# Tuning a minibinder against a SiaC family domain

The starting design is a 64-residue minibinder that rests its second and third helices against a SiaC family regulatory phosphoprotein domain-containing protein from Cytophagales.

Target sequence: MENFVIANQRNLTFPQVYLDVDSGKCQIAGNSYMENAPDFYRPILDWITQYIDQYQGELFWDFNLDYYNSCSKKMLIMIVKKLCNYKSSGGNAAIQWYYYPEDQTMLEDVEDLKMFTKISIKTIAHKTGRLALRMPPPNLPNINC

Starting binder: SLSPEERARRDIAAFGEIFPGLAKNVEYSYEEGASPEETRQLIRQLLRHLSWTNPKAAELLKRI

Here is the predicted structure of the unmutated complex.
């Protein structure tokens, strides 16, 4: 299986996505506004299933979203549930979730996830204001192939 | 032969025939200043991942 990469620095409505096969380090960052969230997120859910099936490796997930609409929220919850199911079956999975202290709605969403799941979710407050504190993306694969 | 801008518009339209919702997001980025090459690469990245379960996406990827 291959790395999953959506590198869209100028796209304000799709998040950047970097899912790394070698390390199991995964990141979703930016904004998520799409009208048909299942079309965007289904391949991500399939990647997680395939990664678990082929490698049974460690999955470390970093959520660094600035905003997500309600359709995206449902799909993000499905990702968290898939990681939780993996952990419950004996897999190694962990979540790190960045939030802005002024965003009470996102904080409530993450606290709800902590309450309903058995997976460790580490919440990390962004430092003051909205800065370019996004984690660097993983190295991009050579897509000329 | 199409210019890069004409090719980008054609590719967005072809992508939208399969994924009209996602194509709106791609078009928004193009109208907000993404280059034709950035637009083509975004569409190819999306199609690469969508091709797993959609034969029309796989077919389009071969042409773009």
């Amino acid at each position: 299986m291959e790395n999953f990469v959506i590198a869209n620095q100028r796209n304000l409505t799709f998040p950047q996505v970097y899912l790394d096969v070698d390390s199991g380090k995964c990141q979703i960052a930016g904004n998520s506004y799409m009208e048909n969230a299942p079309d965007f997120y289904r391949p991500i859910l399939d990647w997680i299933t395939q990664y678990i099936d082929q490698y049974q490796g460690e999955l470390f997930w970093d959520f660094n979203l600035d905003y997500y609409n309600s359709c995206s929220k449902k799909m993000l919850i499905m990702i968290v549930k898939k990681l939780c199911n993996y952990k419950s079956s004996g897999g190694n999975a962990a979540i790190q979730w960045y939030y802005y202290p002024e965003d009470q709605t996102m904080l409530e969403d993450v606290e709800d996830l902590k309450m309903f799941t058995k997976i460790s979710i580490k919440t990390i407050a962004h430092k003051t204001g909205r800065l370019a504190l996004r984690m660097p993306p993983p190295n991009l694969p050579n897509i000329n192939c | 032969s199409l210019s890069p801008e004409e090719r980008a518009r054609r590719d967005i339209a072809a992508f939208g025939e399969i994924f009209p919702g996602l194509a709106k997001n791609v078009e928004y980025s193009y109208e907000e200043g993404a280059s034709p090459e950035e637009t083509r690469q975004l569409i190819r990245q999306l199609l690469r991942h969508l091709s797993w379960t959609n034969p029309k996406a796989a077919e389009l990827l071969k042409r773009i």

On the binder's helix 2, Leu22, Asn25 and Val26 gather around target Phe14, a loop residue. From helix 3, Leu42 and Leu46 reach the same residue, while Gln45 and His49 lie against the target strand carrying Ile6.

All structures and binding effects described here are computed, not measured. Each mutant is compared with its parent, the best design so far, and only improvements are carried forward.

## 1. Leu22→Ile

Can isoleucine stand in for leucine in helix 2?

Result: Predicted binding is much weaker. Leu22 nestles against target Phe14, Asp39 and Phe40, whereas the mutant cannot be placed reliably. Branching next to the backbone probably fits this site poorly.

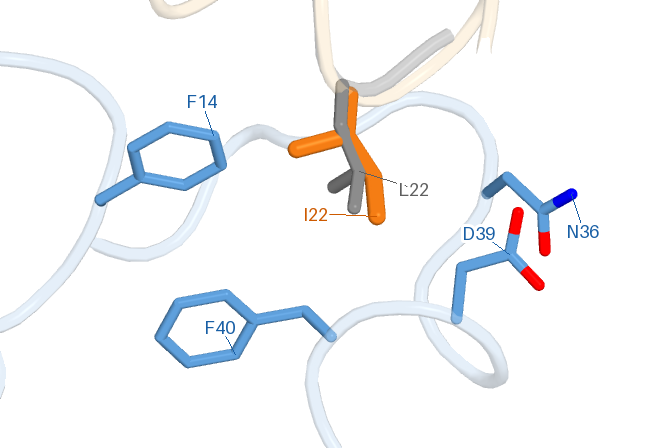
Leu22→Ile overlaid on the parent's pose near target Phe14, Asp39 and Phe40, with the old side chain gray, the new one orange and target residues blue. The close-ups each come from a single predicted structure, whose polar contacts are dashed; the description keeps to bonds found in a majority of the models.

## 2. Leu22→Val

What about the smaller valine?

Result: This too is predicted to be strongly deleterious, and the binding arrangement is again uncertain. Valine shares isoleucine's early branch, suggesting that the target's phenylalanines call for leucine's shape as well as its hydrophobicity.

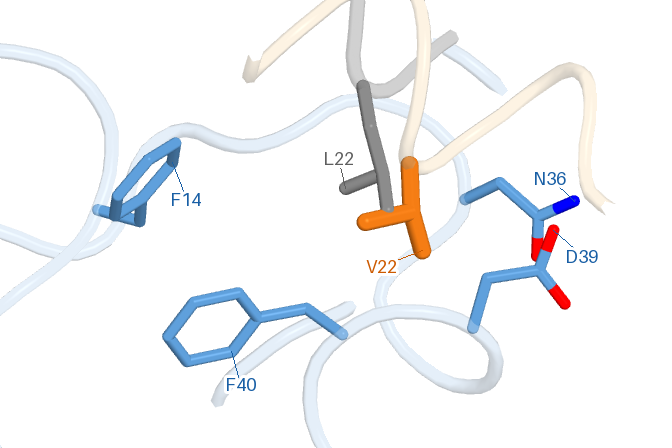
Leu22→Val beside target Phe14, Asp39 and Phe40.

## 3. Glu38→Ile

What happens when a helix 3 glutamate becomes hydrophobic?

Result: The mutation is predicted to weaken binding. Glu38 only grazes target Arg10, and the mutant has no dependable placement, so contacts explain little. Lost charge attraction may contribute.

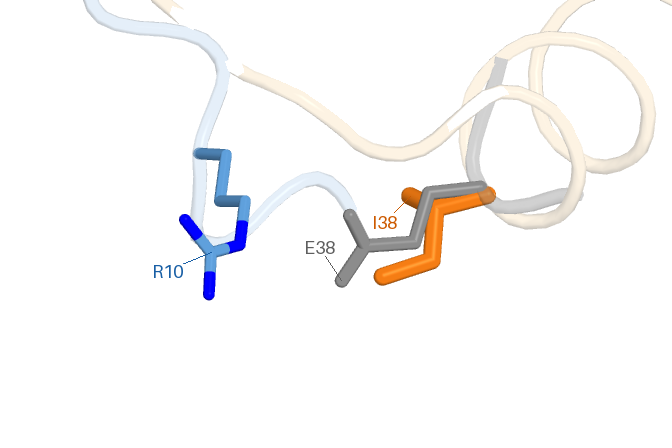
Glu38→Ile overlaid on the parent's pose near target Arg10.

## 4. Asn25→Gly

How does helix 2 respond to losing this side chain?

Result: Predicted binding is much stronger, and Gly25 is kept. Asn25 hydrogen-bonds to target Thr13 and touches Thr13, Phe14 and Met34. Glycine bonds to Thr13 through its backbone instead. Binder Leu22 now reaches target Met34 and binder Glu32 meets target Leu12, although binder Tyr28 leaves Thr13. Removing bulk plausibly lets the helix settle closer, outweighing glycine's usual cost to helix stability.

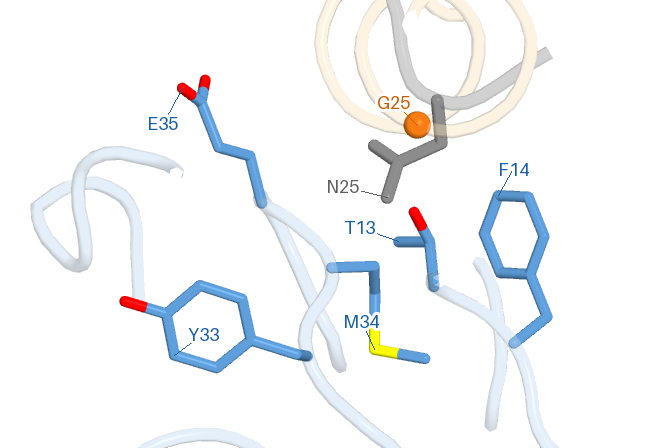
Asn25→Gly with target Thr13, Phe14 and Met34.

## 5. Glu32→Arg

What does reversing a charge at the end of helix 2 do?

Result: It is predicted to strengthen binding, so Arg32 joins the parent. Both side chains rest on target Leu12, leaving the gain unexplained by contacts alone.

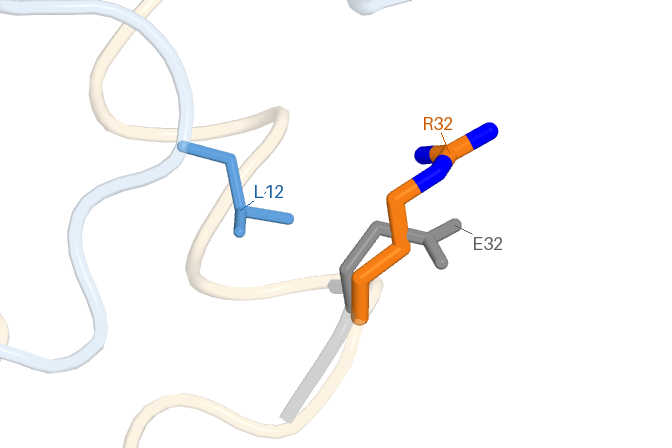
Glu32→Arg next to target Leu12.

## 6. Tyr28→Arg

Can arginine replace this aromatic residue in helix 2?

Result: Predicted binding is sharply reduced. Tyr28 lies against target Leu12, Pro138 and Leu140 and hydrogen-bonds to the Asn139 backbone. Arginine retains only Leu140. The flat ring seems better suited to bridging these nonpolar loop residues.

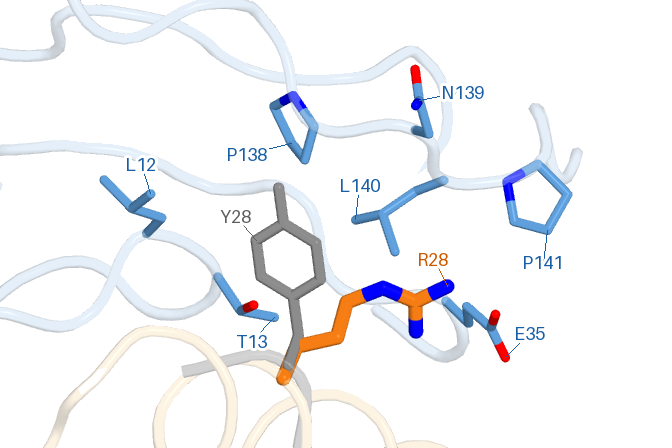
Tyr28→Arg among target Leu12, Pro138, Asn139 and Leu140.

## 7. Arg48→Pro

How does proline fare late in helix 3?

Result: It is predicted to destabilize the complex. Arg48's salt bridge to target Glu2 disappears, and proline makes no lasting contact. Binder Gln45 also trades packing on target Ile6 for a hydrogen bond to the Asn8 backbone, perhaps because proline distorts the helix.

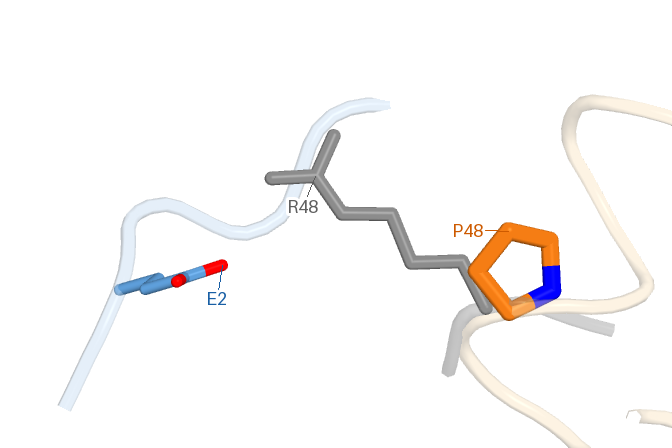
Arg48→Pro with target Glu2.

## 8. Arg32→Met

Does a long, uncharged side chain suit position 32?

Result: Predicted binding is weaker. Methionine still touches target Leu12, but binder Tyr28 loses target Pro138. Since glutamate, arginine and methionine all reach Leu12, arginine's advantage may involve its positive charge.

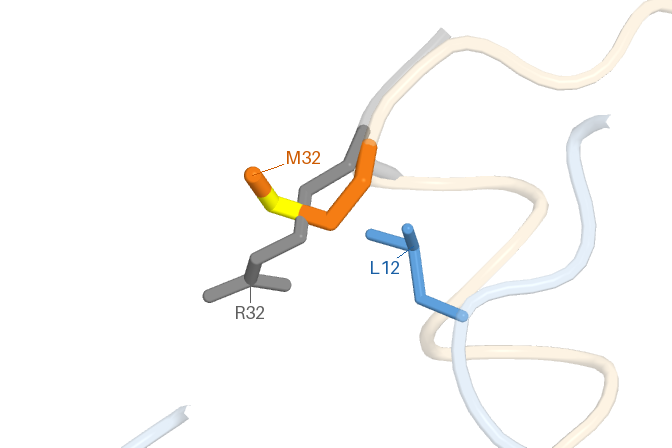
Arg32→Met next to target Leu12.

## 9. Gly21→Glu

What follows from adding an acidic side chain early in helix 2?

Result: The mutation is predicted to weaken binding greatly. Gly21 merely brushes target Glu35. Glutamate hydrogen-bonds to the backbone of target Glu35 and Asn36, but presses its negative charge close to Glu35's own. Despite new contacts elsewhere, binder Lys24 loses its salt bridge to Glu35, and binder Leu22 loses target Met34 and Asp39. Repulsion and crowding are likely causes.

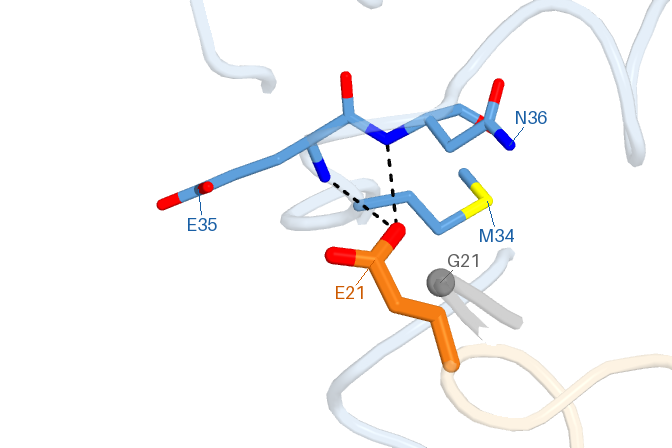
Gly21→Glu beside target Met34, Glu35 and Asn36.

## 10. Leu42→Val

What does shortening this helix 3 leucine do?

Result: Predicted binding is reduced. Leucine touches target Asn8, Asn11 and Phe14, while valine keeps only Asn8. It appears too short to fill the space.

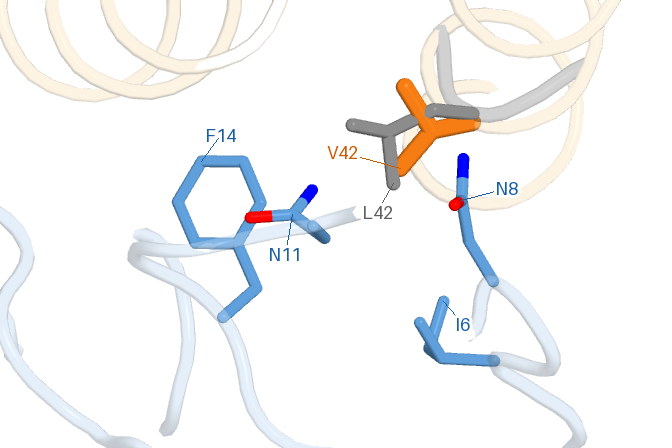
Leu42→Val with target Asn8, Asn11 and Phe14.

## 11. Gln45→Gly

How does a glycine in helix 3 affect the complex?

Result: It is predicted to be strongly destabilizing. Gln45 leans on target Ile6 and hydrogen-bonds to the Ala7 backbone, whereas glycine scarcely reaches Ile6. Unlike at binder position 25, no new contact compensates, and the helix may also loosen.

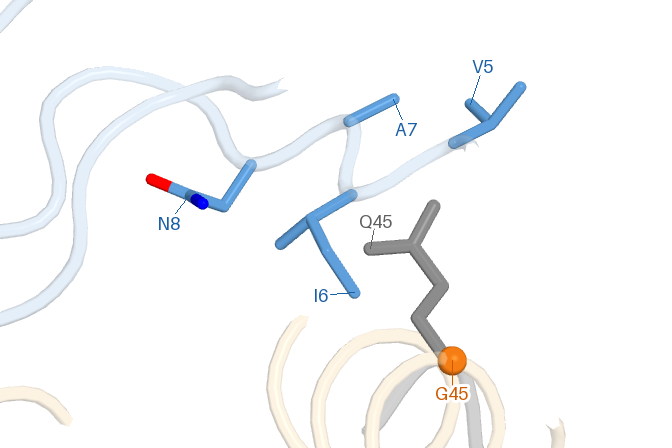
Gln45→Gly alongside target Ile6 and Ala7.

## 12. Ser29→Glu

What if this helix 2 serine becomes longer and acidic?

Result: Predicted binding is improved, and Glu29 is carried forward. Serine hydrogen-bonds only to the backbone of target Leu12. Glutamate bonds to the backbone of target Leu12, Thr13 and Phe14, and to the Asn8 and Thr13 side chains. Its reach apparently lets it engage the loop's hydrogen-bond donors. Binder Tyr28 also regains Thr13, while target Arg10 gains packing from binder Ala34 and a salt bridge with binder Glu38.

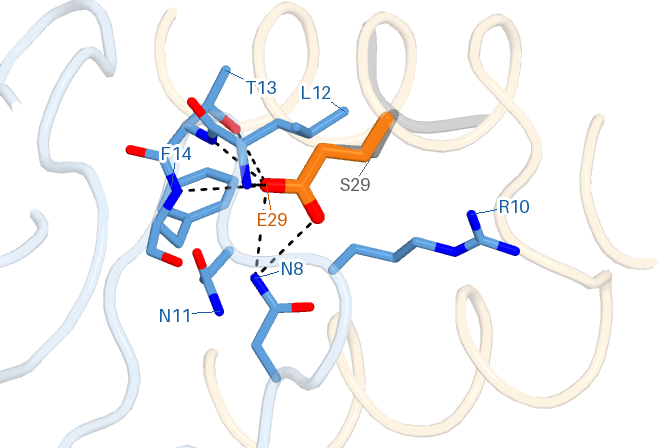
Ser29→Glu with target Asn8, Arg10, Leu12, Thr13 and Phe14.

## 13. Gly21→Met

How does an uncharged side chain do at position 21?

Result: Methionine is predicted to be deleterious. It lies against target Glu35 and Asn36, which glycine only skims, so lost contacts are not the explanation. Both substitutions here suggest limited room, with glutamate probably paying extra for its charge.

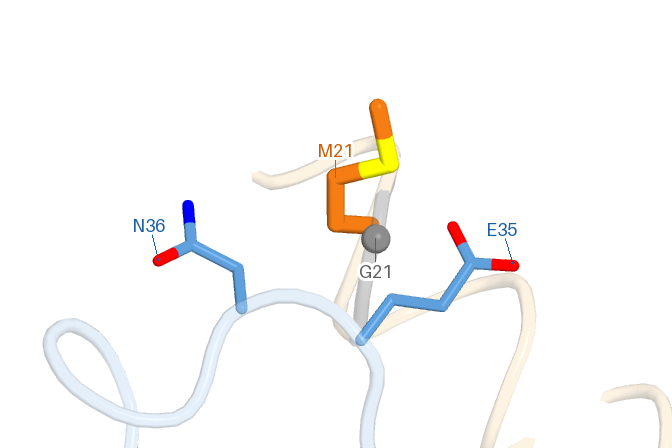
Gly21→Met beside target Glu35 and Asn36.

## 14. Glu29→Gln

Does the charge at position 29 matter?

Result: Predicted binding is essentially unchanged, and the parent keeps Glu29. Glutamine preserves the hydrogen bonds to target Leu12, Thr13 and Phe14, drops the one to Asn8 and touches Arg10. Binder Leu46 slips off Phe14. Length and hydrogen bonding seem to count for more than negative charge.

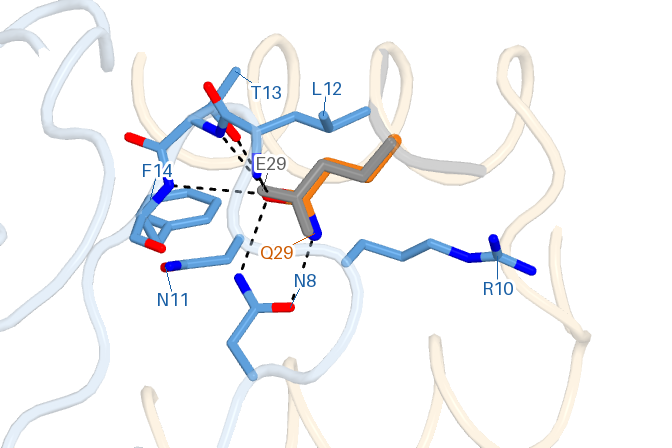
Glu29→Gln with target Asn8, Arg10, Leu12, Thr13 and Phe14.

## 15. Glu29→Lys

Can lysine serve in the same place?

Result: Predicted binding is far weaker, and no trustworthy docking emerges. Unlike serine, glutamate and glutamine, a charged lysine side chain cannot accept hydrogen bonds from the target loop. Target Arg10 may also repel it.

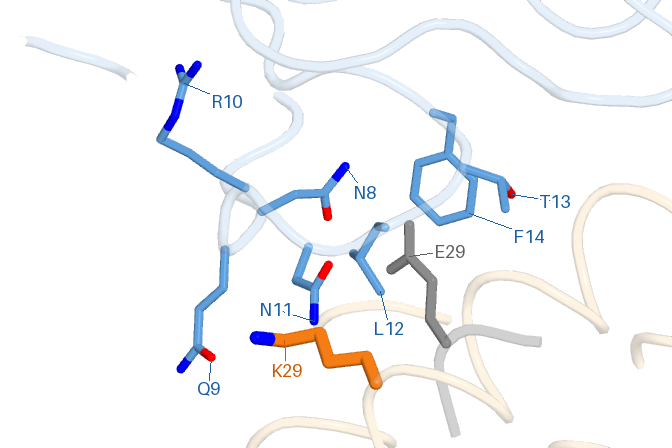
Glu29→Lys near target Arg10, Leu12, Thr13 and Phe14.

## 16. Leu42→Tyr

What does a larger, aromatic residue do at position 42?

Result: It is predicted to destabilize the complex severely. Tyrosine keeps leucine's contacts with target Asn8 and Phe14 and adds Ile6. However, binder Gly25 and Tyr28 lose target Thr13, and binder Glu29 loses its bond to the Phe14 backbone. The ring may wedge helix 2 away from the loop. Together with valine, this suggests a leucine-sized space.

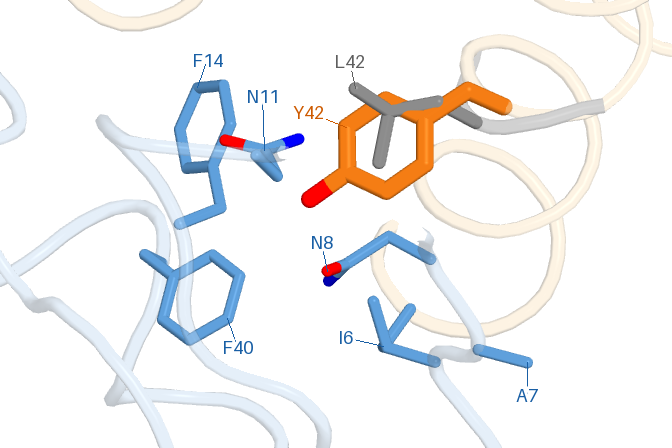
Leu42→Tyr among target Ile6, Asn8 and Phe14.

## What this target wants from a binder

The best design combines Asn25→Gly, Ser29→Glu and Glu32→Arg. Its interface is modelled with confidence, and its predicted binding is much stronger than the starting design's.

Final binder: SLSPEERARRDIAAFGEIFPGLAKGVEYEYERGASPEETRQLIRQLLRHLSWTNPKAAELLKRI

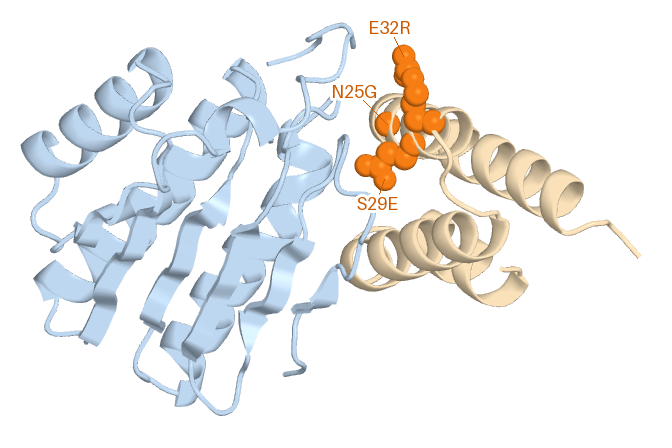
The final complex, with the target pale blue, the binder pale orange and side chains that differ from the start as orange spheres.

The predictions favor closely fitted hydrophobic residues around target Phe14: leucines at binder positions 22 and 42, supported by the untested Val26 and Leu46. Facing target Thr13, they favor glycine at 25 and a long hydrogen-bond acceptor, glutamate or glutamine, at 29. Binder Tyr28 bridges target Leu12 to Pro138 and Leu140, while binder Gln45 holds target Ile6 and Ala7. At the edges, binder Gly21, Arg32, Glu38 and Arg48 are preferred over the alternatives tried.

The predictions disfavor early branching at 22, smaller or bulkier residues at 42, long side chains at 21, arginine at 28, lysine at 29, and helix breakers at 45 and 48. An added contact appears worth little when it displaces the binder's hold on the target loop around Thr13.